# Nanobody variants against an SCP2 domain-containing protein

The target is an SCP2 domain-containing protein from Bacillaceae.

Target sequence: MQDKESVPRNKAYIDYRILRCTLMEQLAKSFIQELEQKQHVFQVLQNRRLTVHFHSEAEHLYLRIEDGRADVISPIECEMEIYGPKTTLTHLFQKKIKLRQLMKEQPIQIKGPFRSILLLETILYLGKN

Starting nanobody, numbered sequentially along the chain: EVQLVESGGGVVQPGRSLRLSCAASGFTFSNYLMHWVRQAPGKGLEWIGNIFDESYRNYNPSLKSLVTISRDDSTNTLYLQMNSLRAEDTAIYYCARAMNYNYYGNFLLYIDSWGKGTLVTVSS

Predicted starting complex, target first:
């Protein structure tokens, strides 16, 4: 990747598709690796499904959570939408705090069925050490 | 299509009790937090309370001793029990579903579906 200061108008460009993994994708993938270590979470969450769209500024993350497993997926219309500052969304994946407690303490907007909020809370809380 | 239909309103004497119902259709009722809201003549909307299940209920502190919210997920029905009714309880009562939750301000900013309301008149 060329430095912007060294790139006149003629030949250089940045290919975002090859070089970028967003902060939110990195956080989600780290969380997924931890969740995969927890066999009992998979068993508790059998037959449960949730799709979540996280949005912070220009960054978007789409998760499918199914049967206690989670995957970063391509953009789709999701059951839940979560909007907030990057710091708040970082805490969702990294801090051992329940989602509804985080909602009381930090600015966050959530759209979706209340049962989906409770399910996501369980997955995020149990999936972290 | 989401539909919420309130019923059970009418004219009642002060000191009496009244039970309102809200029939819900067009969505999976048991997945949603449901609310009661009222509007007295010439006043703004006043939140009464909400319910998700038997262990998750919240009430406006000023009304907590006077009202009980319940639901029956098998019949898709939300209920509001009001006791010791007073003239100031005269209002249109609405059943509401909210899907937006915002920490800032601690208010339900976006009720996505409302019923038509049912009028309760408490005449002295």
């Amino acid at each position: 990747m060329q430095d912007k200061e060294s790139v006149p108008r003629n030949k250089a460009y940045i290919d975002y598709r090859i070089l970028r993994c967003t902060l939110m994708e990195q956080l989600a993938k780290s969380f997924i690796q931890e969740l995969e270590q927890k066999q009992h979470v998979f068993q508790v969450l059998q037959n449960r499904r949730l799709t979540v769209h996280f949005h912070s500024e220009a960054e978007h993350l789409y998760l499918r959570i199914e049967d206690g497993r989670a995957d970063v997926i391509s953009p789709i219309e999701c059951e839940m939408e979560i909007y907030g500052p990057k710091t708040t969304l970082t805490h969702l994946f990294q801090k051992k705090i329940k989602l509804r407690q985080l909602m009381k303490e930090q600015p966050i907007q959530i759209k979706g069925p209340f049962r989906s909020i409770l399910l996501l809370e369980t997955i995020l809380y149990l999936g972290k050490n | 299509e989401v539909q919420l239909v309130e019923s059970g309103g009418g004219v009642v004497q002060p000191g009496r009790s009244l039970r309102l119902s809200c029939a819900a259709s067009g969505f999976t009722f048991s997945n949603y937090l449901m609310h009661w809201v009222r509007q007295a003549p010439g006043k703004g909307l006043e939140w009464i309370g909400n319910i998700f299940d038997e262990s998750y209920r919240n009430y406006n502190p000023s009304l907590k001793s006077l009202v009980t919210i319940s639901r029956d997920d098998s019949t898709n029905t939300l209920y509001l029990q009001m006791n010791s009714l007073r003239a100031e309880d005269t209002a249109i009562y609405y059943c509401a579903r909210a899907m937006n939750y915002n920490y800032y301000g601690n208010f339900l900013l976006y009720i996505d579906s409302w019923g038509k309301g049912t009028l309760v008149t408490v005449s002295s």

All structures and binding effects described here are computed predictions that only experiments could confirm.

## 1. M99Q

Binder M99, in CDR3, lies against target K111 and G112 and shares a backbone hydrogen bond with G112. The glutamine mutant ranks lower than the start. It cannot be placed reliably on the target, but a polar amide may suit this surface less well than methionine does.

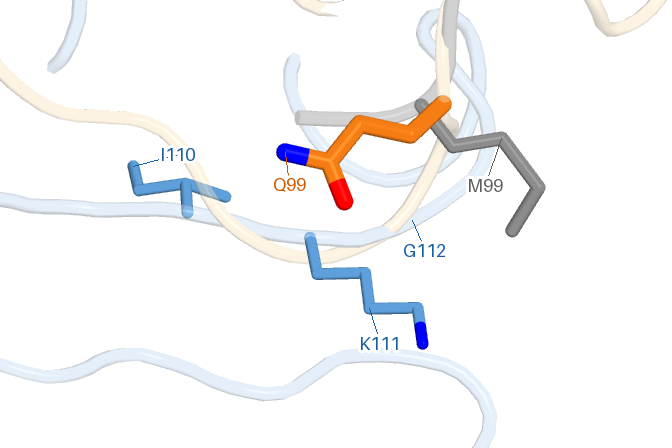
M99Q laid onto the earlier pose near target I110, K111 and G112, with the old side chain gray, the new one orange and target residues blue. Throughout, dashed lines are the polar contacts of just the one model drawn; some don't hold up in repeat predictions, and the text doesn't count them.

## 2. N31D

In CDR1, binder N31 touches and hydrogen-bonds to target R115, while its backbone pairs with that of target F114 and R115. Aspartate is predicted to boost binding, and this mutant becomes the running best. D31 keeps the backbone bonds and forms salt bridges with target R48 and R115, so charge complementarity probably explains the gain.

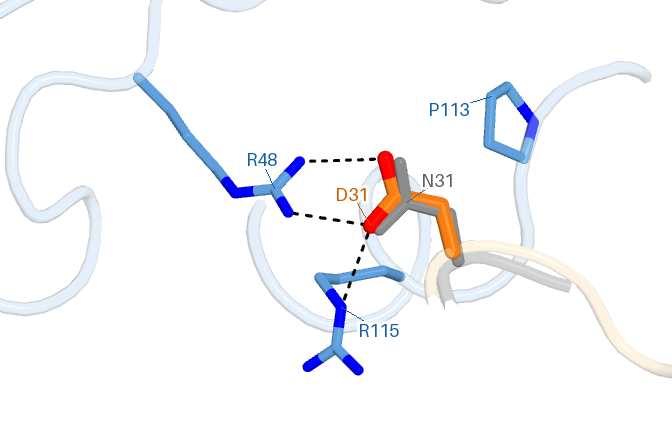
N31D with target R48, P113 and R115.

## 3. N100F

Binder N100 rests against target K111. With phenylalanine here, the design ranks lower than the running best. The ring contacts target M103, I110, F114 and I117, and its backbone bonds to G112. Binder Y101 loses target I117, and binder Y103 loses target E105 and Q106, suggesting that the ring competes for Y101's site and disturbs the loop.

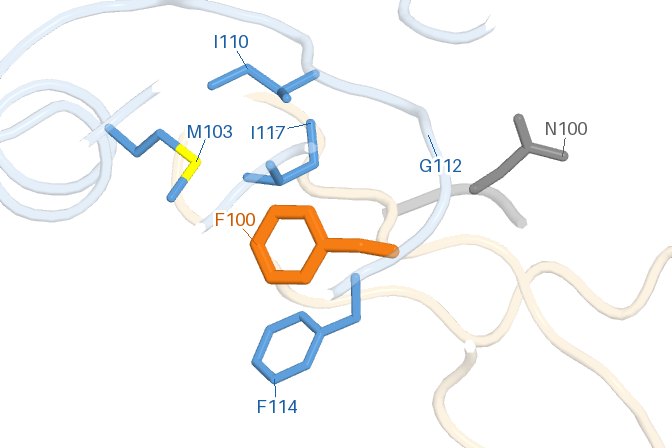
N100F with target M103, I110, G112, F114 and I117, the old binder laid onto the new pose.

## 4. F52I+Y103I

Binder F52, in CDR2, covers target F114, R115 and L118. Binder Y103 runs along target K104 to P107 and makes a backbone hydrogen bond with I108. The double swap ranks far lower and yields no dependable pose. Loss of broad aromatic surfaces is a plausible cause, although the effects of the swaps cannot be separated.

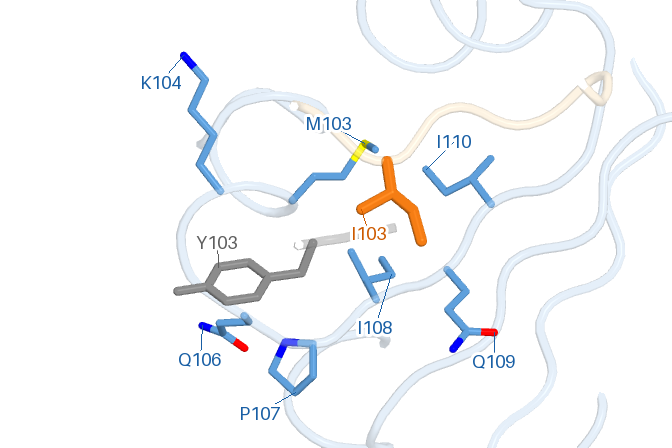
Y103I laid onto the earlier pose, with target M103, K104 and Q106 to I110.

## 5. Y56V

The ring of binder Y56, also in CDR2, leans on target F114. Valine is predicted to diminish binding sharply. V56 still reaches F114, but binder Y103 loses touch with target K104 and E105. The short, branched side chain may cover F114 less fully and alter how the nanobody sits.

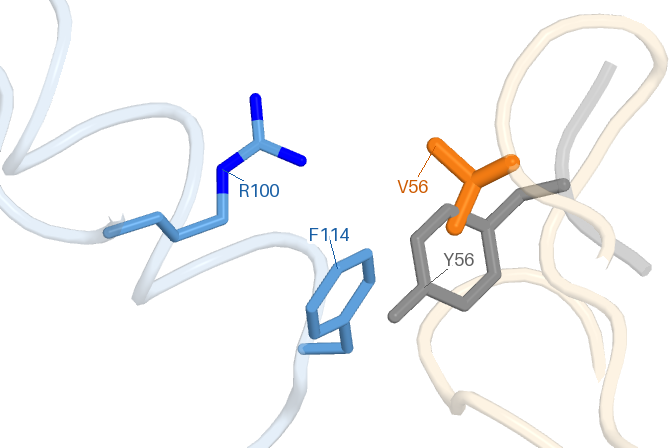
Y56V with target R100 and F114.

## 6. D31W

Binder D31 pairs its charge with target R48 and R115. The tryptophan mutant ranks far below the running best. Its contacts are uncertain, but a bulky neutral ring cannot form salt bridges and may crowd the neighboring backbone hydrogen bonds.

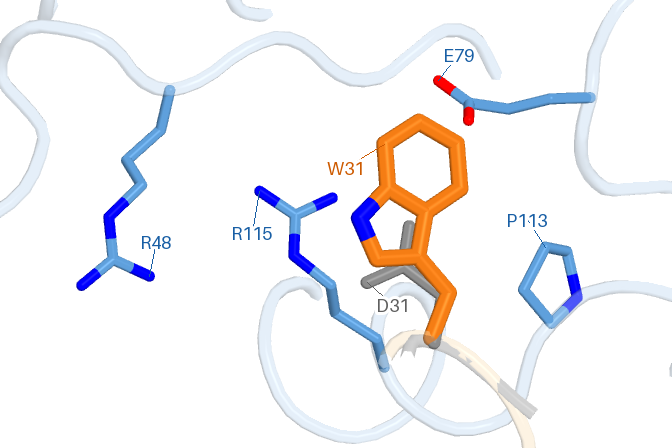
D31W with target R48, E79, P113 and R115.

## 7. Y101I

In the running best, binder Y101 sits against target F114 and I117, with a backbone hydrogen bond to I110. Swapping in isoleucine is predicted to diminish binding greatly. No trustworthy pose emerges. Since isoleucine is itself hydrophobic, this nonpolar patch probably also needs the reach or flat shape of the ring.

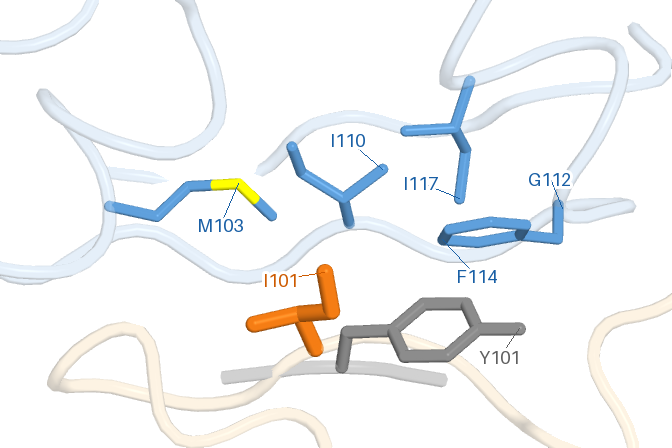
Y101I with target M103, I110, G112, F114 and I117.

## 8. Y103T

Binder Y103 spans target K104 to P107 and bonds to the backbone of I108. The threonine mutant ranks about level with the running best and is not carried forward. T103 touches target M103 and hydrogen-bonds to its backbone, while binder N102 and Y104 pick up target Q109 and P107, respectively. These new contacts may offset the missing ring.

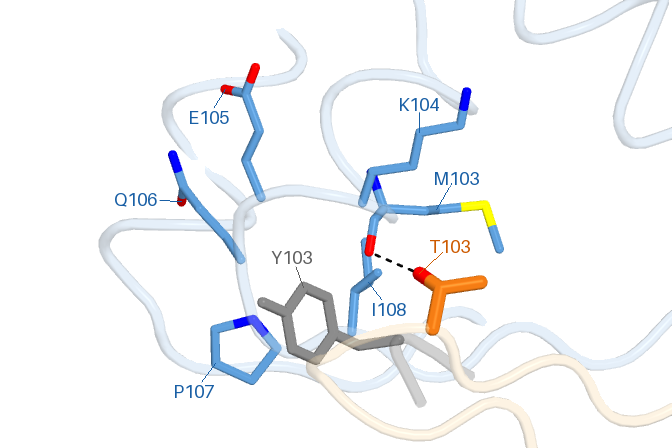
Y103T with target M103 to I108.

## 9. M99W

Binder M99 contacts target K111 and G112, including a backbone bond to the glycine. Tryptophan leaves predicted binding essentially unchanged, so methionine stays. W99 keeps the same partners, and binder N100 now touches and hydrogen-bonds to target Q109, but binder Y103 loses target K104. The gains and losses may cancel.

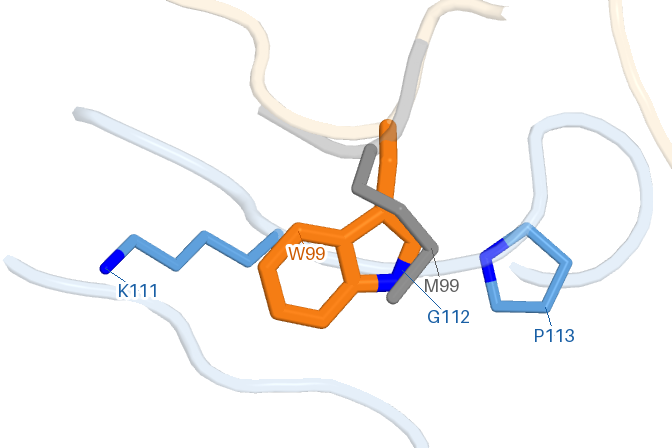
M99W with target K111, G112 and P113.

## 10. M99Y

Tyrosine replaces the same binder methionine beside target K111 and G112. This mutant ranks higher and becomes the running best, now N31D+M99Y. Y99 preserves the old contacts, and binder N100 gains packing and a hydrogen bond with target Q109. Tryptophan gives that gain too, so it is not a full explanation. Tyrosine may fit the surface around the glycine while sparing the contact of binder Y103 with target K104.

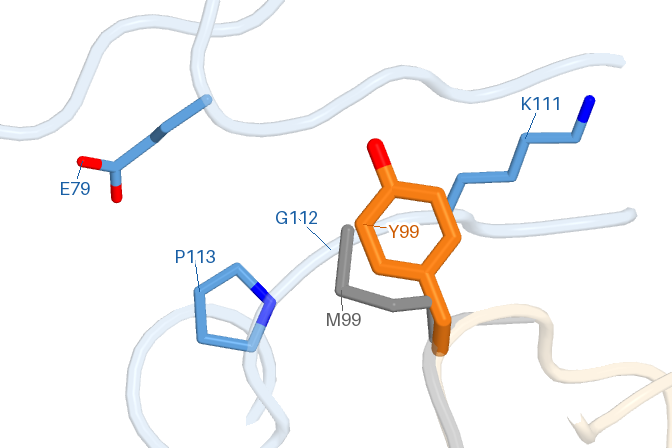
M99Y with target E79, K111, G112 and P113.

## 11. D31E+Y99Q

Binder D31 bridges target R48 and R115, and binder Y99 lies over target K111 and G112. Together these swaps are predicted to diminish binding severely. The pose shifts: E31 keeps a salt bridge only with R115 and loses the backbone bonds, while Q99 has no stable partner. Binder Y32 leaves target P113, and binder N100 leaves target Q109. New contacts, from binder Y56 to target R100 and L118 and from binder N100 to the target F114 backbone, apparently cannot compensate.

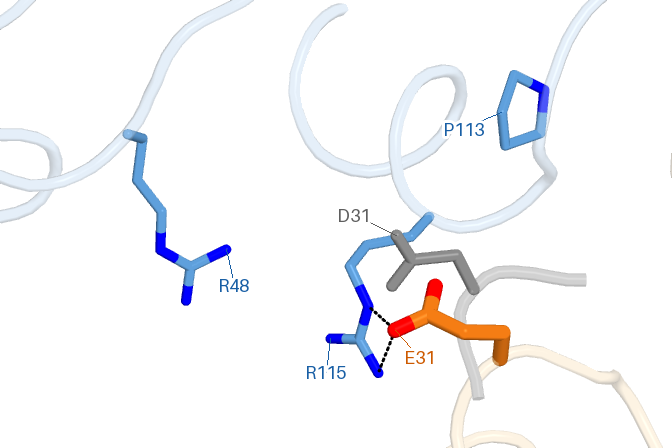
D31E with target R48, P113 and R115.

## 12. F52E+Y99E

Binder F52 meets target F114, R115 and L118, and binder Y99 meets target K111 and G112. With glutamate at both positions, the mutant ranks far lower, and its placement is unresolved. Despite the basic residues nearby, negative charge seems a poor substitute for ring packing at one or both sites.

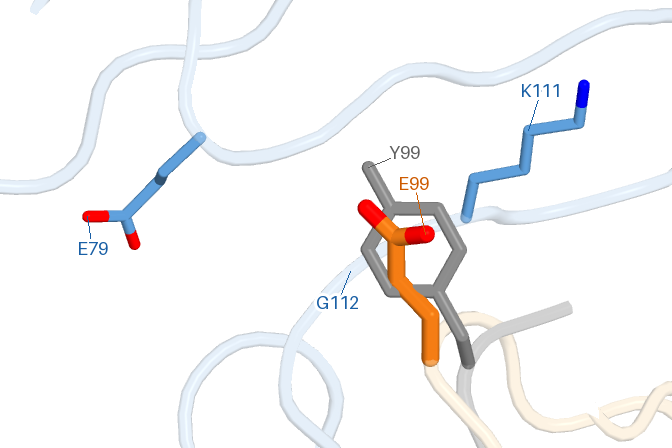
Y99E laid onto the earlier pose, with target E79, K111 and G112.

## 13. N100F

With Y99 in place, binder N100 touches target Q109 and K111 and hydrogen-bonds to Q109. Phenylalanine in this background ranks far lower. F100 only grazes target M103, and binder Y103 loses target K104. The swap appears to give up useful contacts without finding a seat for the ring.

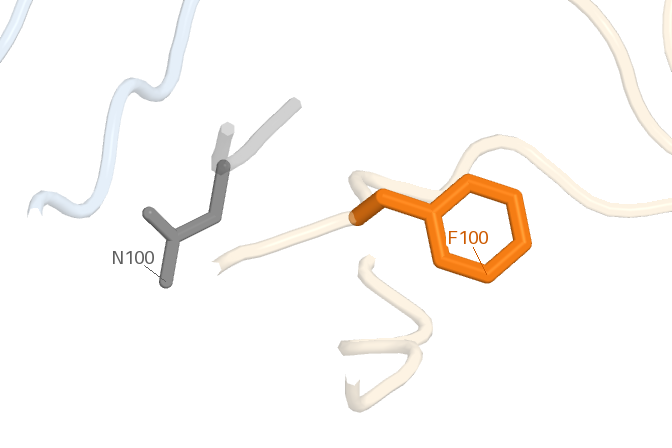
N100F, the old binder laid onto the new pose, with no target residue close enough to draw.

## 14. D31E

Binder D31 holds target R48 and R115 through salt bridges. Lengthening it to glutamate is predicted to diminish binding. E31 retains the backbone bonds, the packing against R115 and the bridge to R48, but the bridge to R115 is gone. The shorter aspartate probably places its charge better between the arginines.

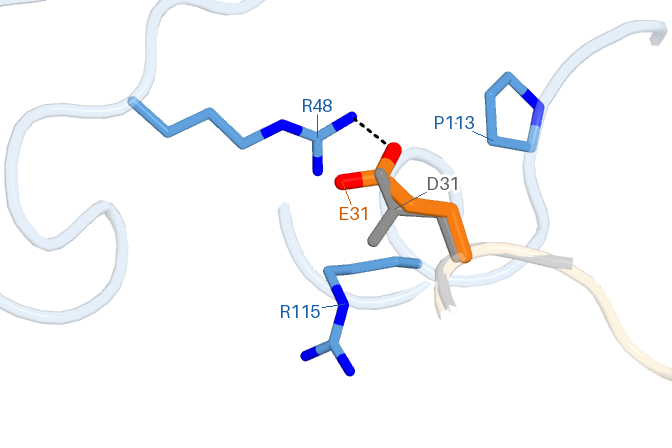
D31E with target R48, P113 and R115.

## 15. Y99L

Binder Y99 covers target K111 and G112 and bonds to the G112 backbone. The leucine mutant ranks far below the running best. L99 keeps these contacts, but binder N100 disengages from target Q109. A branched aliphatic side chain may support this part of CDR3 less well than a flat ring.

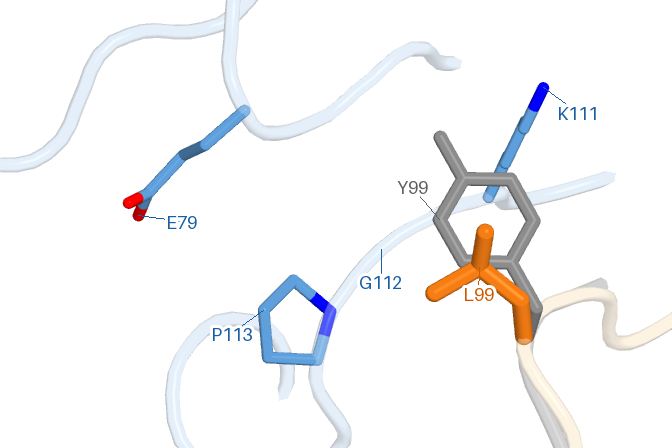
Y99L with target E79, K111, G112 and P113.

## 16. N100F+Y110S

Binder N100 engages target Q109 and K111, whereas binder Y110, further along CDR3, has no lasting contact with the target. The pair is predicted to boost binding and is carried forward. F100 rests on K111, and S110 also lacks a stable target partner. Because N100F alone ranks far lower in the same background, Y110S may give the loop room to seat the new ring. The contacts do not establish this, and Y110S is not tested alone.

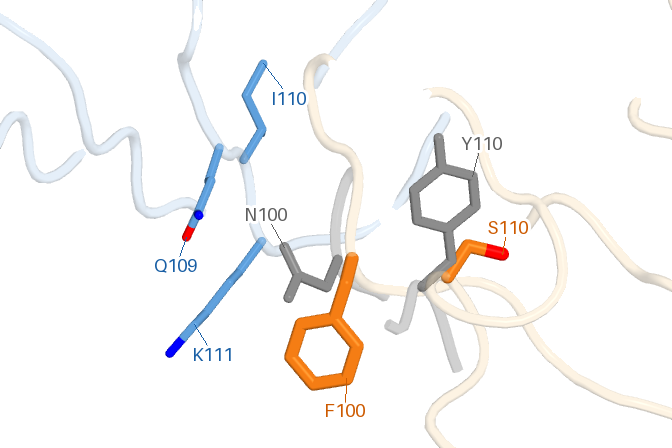
N100F+Y110S with target Q109, I110 and K111.

## Overall best design

The best design is N31D+M99Y+N100F+Y110S. It ranks far higher than the start, and its interface is predicted with confidence.

Final sequence: EVQLVESGGGVVQPGRSLRLSCAASGFTFSDYLMHWVRQAPGKGLEWIGNIFDESYRNYNPSLKSLVTISRDDSTNTLYLQMNSLRAEDTAIYYCARAYFYNYYGNFLLSIDSWGKGTLVTVSS

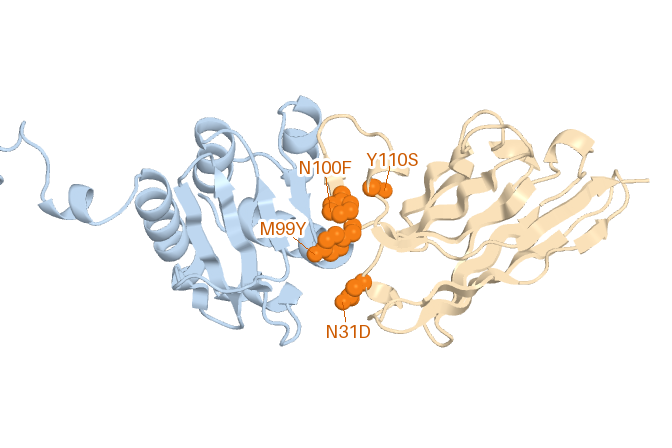
The final complex, with the target pale blue, the binder pale orange and side chains that differ from the start as orange spheres.

## What the predictions favor

The predictions favor a short acidic residue at binder position 31, where aspartate reaches both target R48 and R115. Asparagine and glutamate rank lower, and tryptophan far lower. Around target F114, they favor aromatic side chains at binder positions 56 and 101, and probably at 52, which is varied only in double mutants. Backbone hydrogen bonds from binder positions 30, 31, 99, 101 and 103 align the loops with the target.

Over target K111 and G112, tyrosine is the best residue tried at binder position 99. Phenylalanine at binder position 100 is favored only alongside serine at 110, so a swap in CDR3 should be judged with the rest of the loop. Binder position 103 accepts either tyrosine or threonine.

The changes to avoid are branched aliphatic replacements for the binder rings at 56, 99 and 101, glutamine at 99, and paired glutamates at 52 and 99.